Scientist: The target is a bacterial plasmid stabilization system protein.

Target sequence: MHIQYHKQFEKRFAKLQPQLKKKVIATITHFAHDPFNPVLHNHALAGRLAGKRAISVMGDMRIIFEEYNNYVLVVMLDVGTHNQVY

Starting minibinder: MEMSESSKELYEVLKNLTEIFIKEASKKKGKKGKKEVEEFKEALKELAEEYPGDASKIIKGFLPILDEFLKFIS

Structure prediction before any mutation:
Amino acid sequence: MHIQYHKQFEKRFAKLQPQLKKKVIATITHFAHDPFNPVLHNHALAGRLAGKRAISVMGDMRIIFEEYNNYVLVVMLDVGTHNQVY
Amino acid sequence: MEMSESSKELYEVLKNLTEIFIKEASKKKGKKGKKEVEEFKEALKELAEEYPGDASKIIKGFLPILDEFLKFIS
Repeated sequence: MHIQYHKQFEKRFAKLQPQLKKKVIATITHFAHDPFNPVLHNHALAGRLAGKRAISVMGDMRIIFEEYNNYVLVVMLDVGTHNQVY
Repeated sequence: MEMSESSKELYEVLKNLTEIFIKEASKKKGKKGKKEVEEFKEALKELAEEYPGDASKIIKGFLPILDEFLKFIS
């Protein structure tokens, strides 16, 4: 698996509270190991986000991503609360 | 030689996210940038406590990188 980070993800990650930054690090590390670990709640999105997927960080906080070629390439598109990213 | 696959995954994620943090923090001015770096250091110290042995050492290995960046922006 190769992970790339979109500029929107970069900007929002850098603005996260420190406690949330460490949770994001842990979440992406789990994702790199097994993107289908049940704790991630990896699911397809619909509507204006059709073609994208989400995983849970904690609470209502999500990472929005796209995957290509069965998770050979993943692009982390955005991170934030439900209201921020949906 | 002794890095497990999971430790390699942790290292790569930390490397990328630390580089992203440094890039974004370098755009900020004055004491706000310094405060954010100190807070990220503390977050990494806390994260290291959640991991055993070699993984904890990997996380702690990024603390000197942040210390050098602090000197650069101070």

Colleague: The structures and binding effects described here, however plausible, are predictions rather than measurements.

Scientist: Is the candidate with binder changes Glu5 to Lys and Glu39 to Asp expected to keep, gain or lose binding?

Colleague: Likely to lose a great deal. Glu5, on the binder's first helix, has no steady target contact, while Glu39, on the second, rests against target Pro18. Asp keeps the charge with less reach, but no reliable pose emerges to show which change matters.

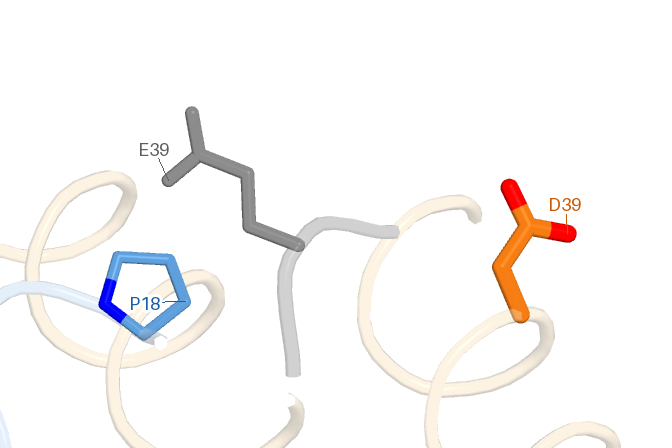
Glu39 to Asp, overlaid on the earlier pose near target Pro18, with the old side chain gray, the new one orange and target residues blue. These views use one predicted model apiece and draw its polar contacts as dashes; some don't hold up in repeat predictions, and the text doesn't count them.

Scientist: Are Glu9 to His and Ile20 to Val expected to increase affinity?

Colleague: No, a large decrease is expected. His9 still touches target Ala32 and His33 but lacks glutamate's hydrogen bond to His33. Val20 keeps isoleucine's contacts with target Tyr5 and Glu10, using a smaller side chain. Either the missing bond or thinner packing could contribute.

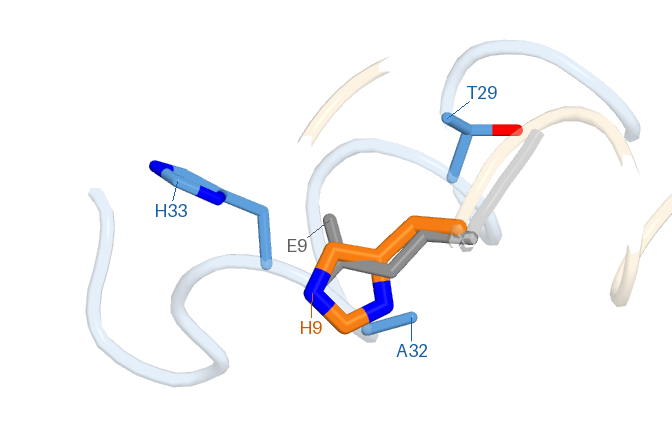
Glu9 to His, with target Thr29, Ala32 and His33.

Scientist: If a candidate with Glu5 to Lys and Phe21 to Ile were built, would it beat the starting design?

Colleague: Most likely, yes, and it becomes the working design. Lys5 makes no steady contact. Phe21 lies against target Lys21, whereas Ile21 meets target Phe13 and Ala14, and binder Phe40 now reaches Phe13 too. A compact, branched side chain may suit that nonpolar patch, though its effect isn't isolated.

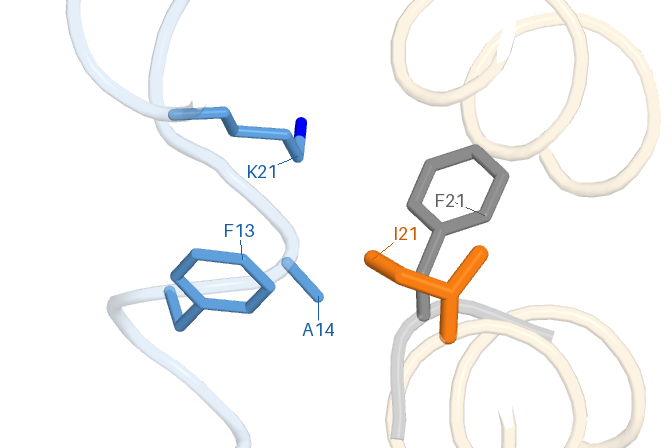
Phe21 to Ile, with target Phe13, Ala14 and Lys21.

Scientist: Would Glu9 to His, Leu47 to Asn and Glu50 to Gln help or hurt?

Colleague: Hurt badly, by prediction. In the working design, Glu9 hydrogen-bonds to target His33, Leu47 covers target Lys22 and Ile25, and Glu50 forms a salt bridge with that lysine. The candidate has no dependable pose, but giving up both a hydrophobic side chain and a complementary charge could loosen the second helix's hold.

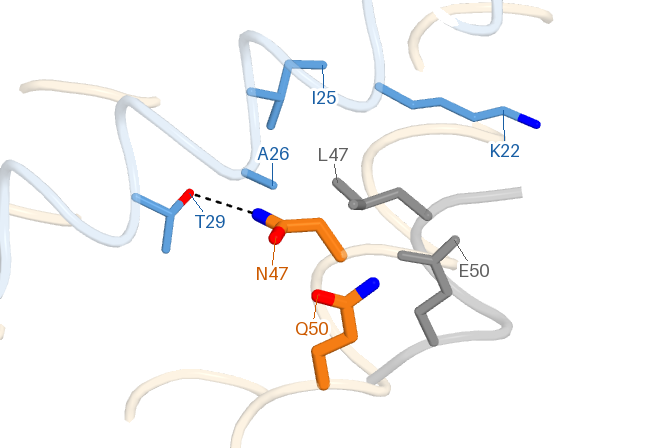
Leu47 to Asn and Glu50 to Gln, with target Lys22, Ile25, Ala26 and Thr29.

Scientist: Is predicted binding better after Lys23 to Arg and Glu38 to Lys, or not?

Colleague: Not better; about the same, so neither is kept. Arg23 preserves lysine's salt bridge with target Glu10, suggesting that either positive side chain serves. Binder position 38 has no steady target contact with either charge.

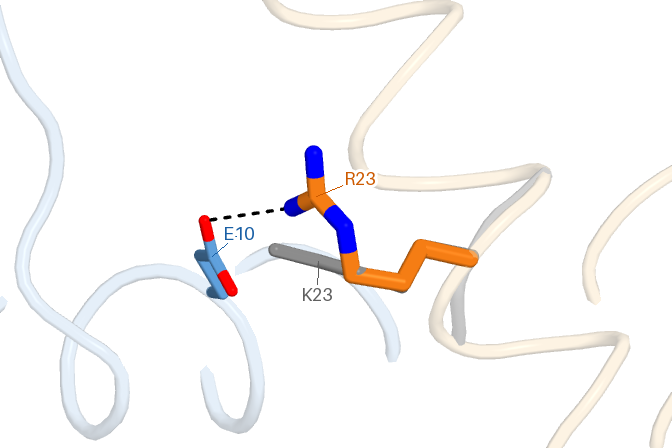
Lys23 to Arg, with target Glu10.

Scientist: I'd like to know whether Ile21 to Leu with Glu24 to Lys should keep, gain or lose binding.

Colleague: Likely to lose it heavily. Leu21 retains target Phe13 and Ala14 and adds target Lys21. Lys24 removes a like-charge pairing with target Glu10, which sounds attractive, but drops the contact with target Lys11. The binder also shifts, and its Glu9 leaves target Ala32 and His33. That displacement may outweigh any local benefit.

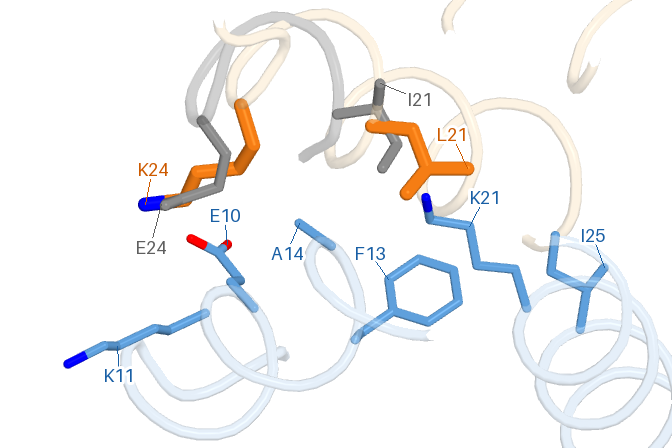
Ile21 to Leu and Glu24 to Lys, with target Glu10, Lys11, Phe13, Ala14 and Lys21.

Scientist: Should we expect higher affinity from Glu9 to Phe, Asn16 to Asp and Ile20 to Gln?

Colleague: No, a steep drop is expected. Phe9 cannot make glutamate's hydrogen bond to target His33. Binder Asn16 and Ile20 both lie against target Tyr5, and their replacements would surround that ring with more charge and polarity. This may be unfavorable, but the candidate can't be placed with confidence.

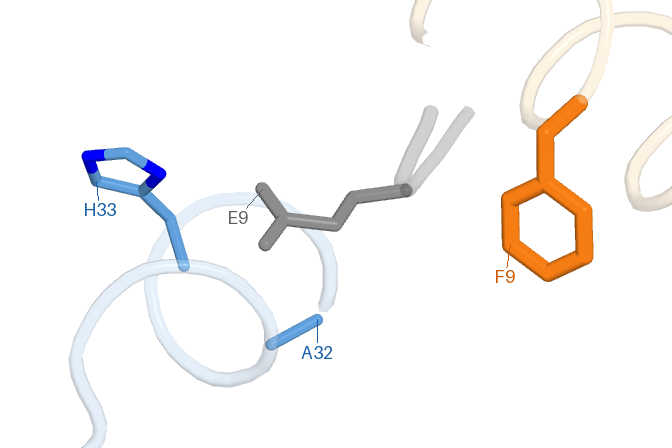
Glu9 to Phe, overlaid on the earlier pose, with target Ala32 and His33.

Scientist: Assuming Leu17 to Ile with Leu47 to Tyr were built, would it beat the working design?

Colleague: Probably not; it would fall far short. Leu17 spans target Tyr5, Phe13 and Ile25, while Ile17, branching nearer the backbone, misses Tyr5. Tyr47 keeps leucine's contacts with target Lys22 and Ile25, yet binder Glu39 and Glu42 lose target Pro18. Shape seems to matter, whether through the altered branching or the bulkier ring.

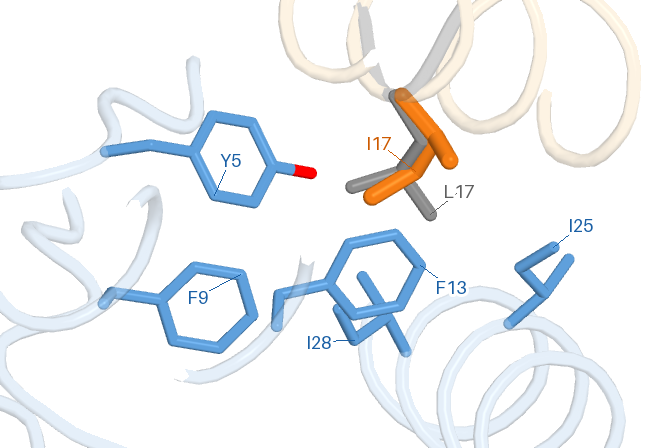
Leu17 to Ile, with target Tyr5, Phe9, Phe13, Ile25 and Ile28.

Scientist: Would Ile21 to Tyr and Leu44 to Ala help or hurt the interaction?

Colleague: They are predicted to hurt severely. Tyrosine puts a large ring where Ile21 fits against target Phe13 and Ala14. Leu44 only grazes target Ile25, so alanine might instead cost the binder some internal packing. Without a trustworthy pose, both ideas remain conjecture.

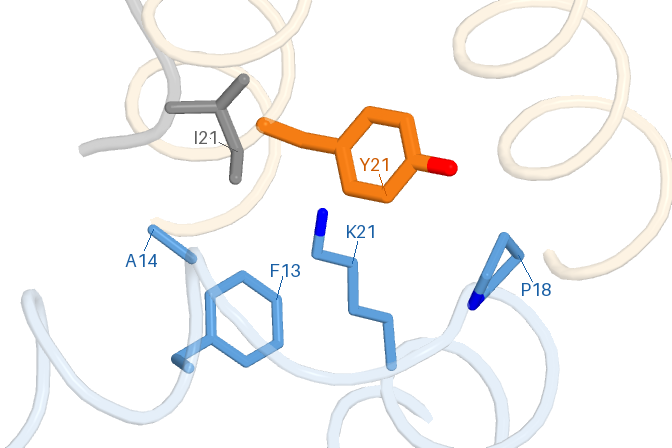
Ile21 to Tyr, with target Phe13, Ala14, Pro18 and Lys21.

Scientist: Is binding better after Asn16 to Trp, Leu17 to Asp and Glu39 to Lys?

Colleague: No, it's computed to be much worse, with no convincing pose. Asp17 would put a charge where leucine meets target Tyr5, Phe13 and Ile25, and burying an unpaired charge is usually costly. Added bulk beside target Tyr5 and the reversed charge near target Pro18 could also contribute.

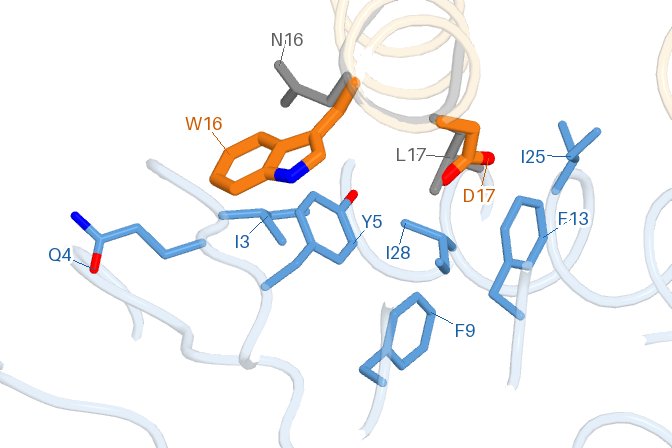
Leu17 to Asp and Asn16 to Trp, overlaid on the earlier pose, with target Tyr5, Phe9, Phe13 and Ile25.

Scientist: With Glu24 to Thr and Leu47 to Val, is the candidate expected to keep, gain or lose binding?

Colleague: Likely to lose a lot. Thr24 keeps target Ala14 but gives up Glu10 and Lys11, and Val47 no longer holds target Lys22 or Ile25. The binder moves, separating its Glu9 from target Ala32 and His33. These shorter side chains may lack the necessary reach.

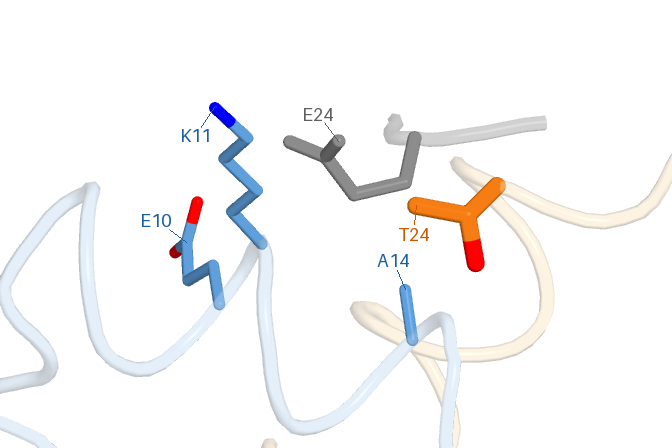
Glu24 to Thr, with target Glu10, Lys11 and Ala14.

Scientist: Are Ile20 to Leu and Glu42 to Trp expected to raise affinity?

Colleague: No, a sharp decrease is expected. Ile20 sits against target Tyr5 and Glu10, and Glu42 against target Pro18. Leucine moves a branch point and tryptophan adds considerable bulk, but with no reliable placement, the contacts can't explain the loss.

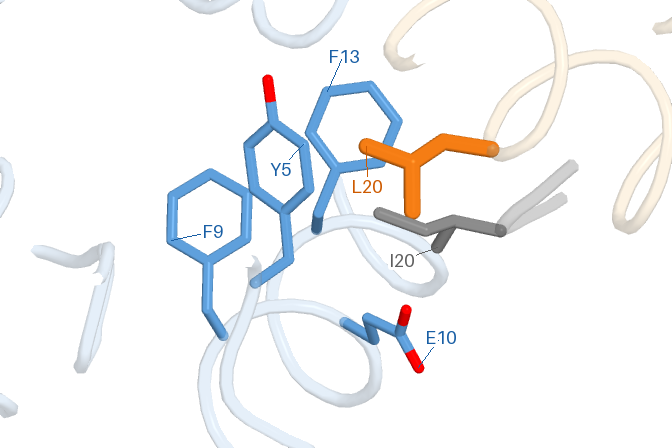
Ile20 to Leu, with target Tyr5, Phe9, Glu10 and Phe13.

Scientist: Would a candidate built with Glu9 to Ala, Leu17 to Asp and Glu39 to Asn outdo the working design?

Colleague: Probably not; it is predicted to trail far behind, and its pose is uncertain. Asp17 again offers a charge to the hydrophobic patch around target Phe13 and Ile25. It is a reasonable suspect, though the accompanying changes also shorten the side chains facing target His33 and Pro18.

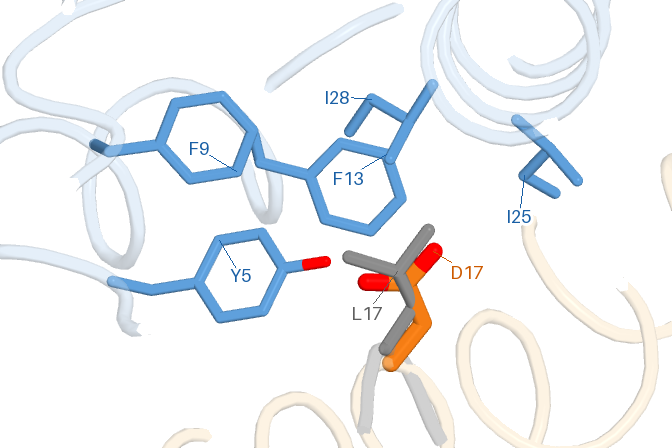
Leu17 to Asp, overlaid on the earlier pose, with target Tyr5, Phe9, Phe13, Ile25 and Ile28.

Scientist: Would Glu9 to Leu and Glu39 to Tyr help or hurt?

Colleague: Neither, really, in the prediction, so the working design stands. Leu9 touches target Ala32 and His33 without the hydrogen bond. Tyr39 keeps target Pro18 and adds packing and a hydrogen bond with target Gln17. Either the bond to His33 is dispensable, or the new contacts offset its loss.

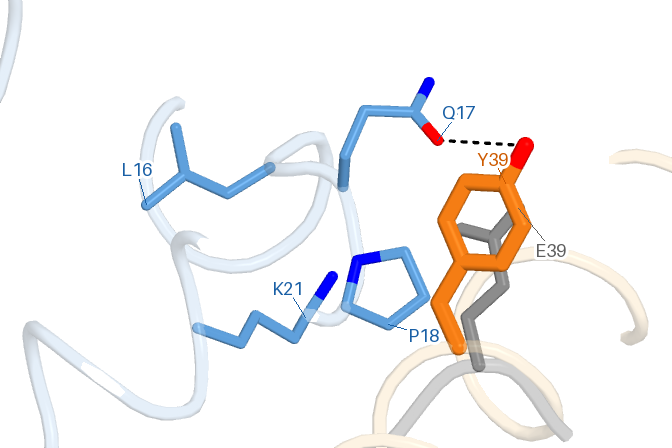
Glu39 to Tyr, with target Leu16, Gln17, Pro18 and Lys21.

Scientist: After Glu9 to Asp and Glu24 to Met, is binding better or not?

Colleague: Not better; it's modelled as far worse. Asp9 has less reach toward target His33, while Met24 removes the charge from a position touching target Glu10, Lys11 and Ala14. No credible pose separates the effects, but removing the acid near Glu10 again brings no overall gain.

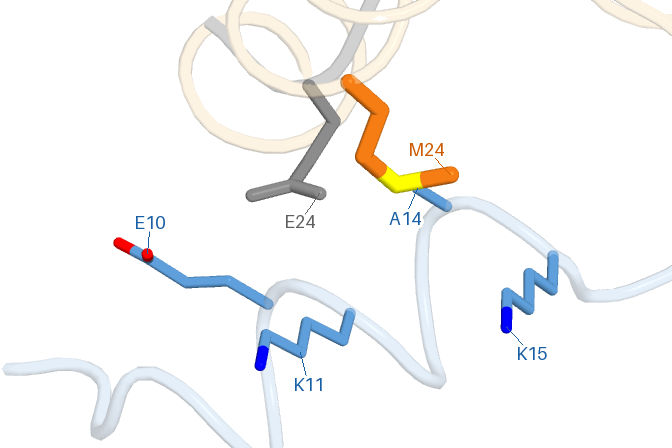
Glu24 to Met, overlaid on the earlier pose, with target Glu10, Lys11, Ala14 and Lys15.

Scientist: I'd like to learn whether Glu46 to Gln with Leu47 to Glu should keep, gain or lose binding.

Colleague: Likely to lose it by a wide margin. Gln46 still touches target Lys22, but the salt bridge is gone. Glu47 keeps leucine's neighbors, target Lys22 and Ile25, placing a charge beside the nonpolar isoleucine. Moving the acid one position along apparently suits this surface poorly.

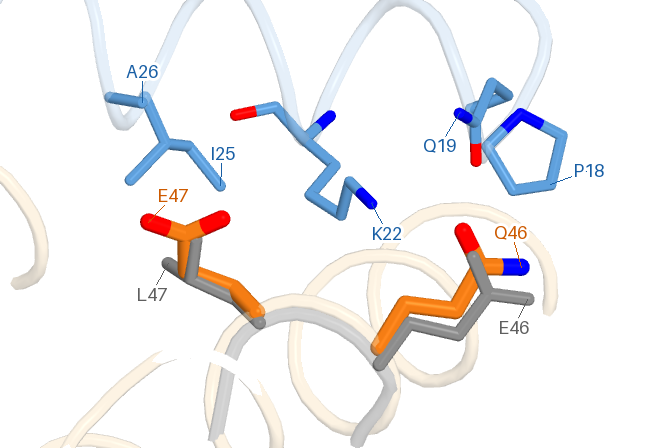
Leu47 to Glu and Glu46 to Gln, with target Pro18, Gln19, Lys22, Ile25 and Ala26.

Scientist: Are Ser6 to Glu, Asn16 to Ala and Glu36 to Ile expected to increase affinity?

Colleague: Yes, an increase is expected, and all three enter the working design. Glu6 reaches target His33, where serine has no steady contact. Ala16 keeps asparagine's contact with target Tyr5 using just a methyl group. Ile36 only brushes target Ala14, which Glu36 rests against, and binder Glu39 gains a salt bridge with target Lys21. The added contacts may explain the gain, but no single change can take the credit.

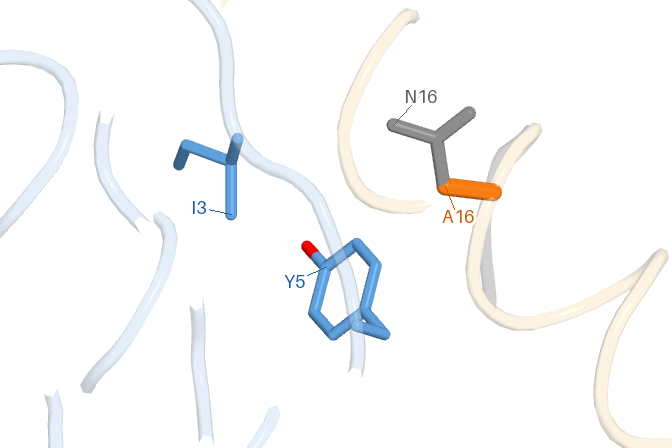
Asn16 to Ala, with target Ile3 and Tyr5.

Scientist: Which design comes out best overall?

Colleague: That one, with better predicted binding than the start and a confidently modelled interface. It carries Glu5 to Lys, Ser6 to Glu, Asn16 to Ala, Phe21 to Ile and Glu36 to Ile.

Final sequence: MEMSKESKELYEVLKALTEIIIKEASKKKGKKGKKIVEEFKEALKELAEEYPGDASKIIKGFLPILDEFLKFIS

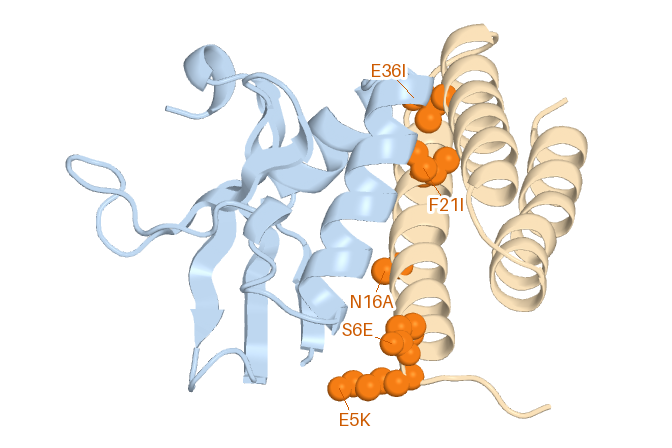
The whole final complex, with the target pale blue, the binder pale orange and side chains that differ from the start as orange spheres.

Scientist: What does this target want from a binder?

Colleague: The predictions favor a closely fitted hydrophobic center, although the changes come in groups, so preferences at single positions are inferred. On the binder's first helix, that means Leu17 against target Tyr5, Phe13 and Ile25, Ile20 and a small Ala16 beside target Tyr5, and Ile21 against target Phe13 and Ala14. On the second helix, Phe40 meets target Phe13, and Leu47 covers target Lys22 and Ile25.

Around that center, they favor complementary polar partners: a positive residue at binder position 23 for target Glu10, second-helix acids for target Lys21 and Lys22, and glutamates at binder positions 6 and 9 near target His33. The edge has some latitude, since binder Leu9 and Tyr39 are tolerated together.

They argue against charge at binder position 17, and against polar, shorter or bulkier replacements for Leu47. Even conservative swaps at positions 17, 20 and 21 appear in candidates predicted to bind far worse. So does every replacement tried for binder Glu24, which makes it worth keeping despite the like charge on target Glu10.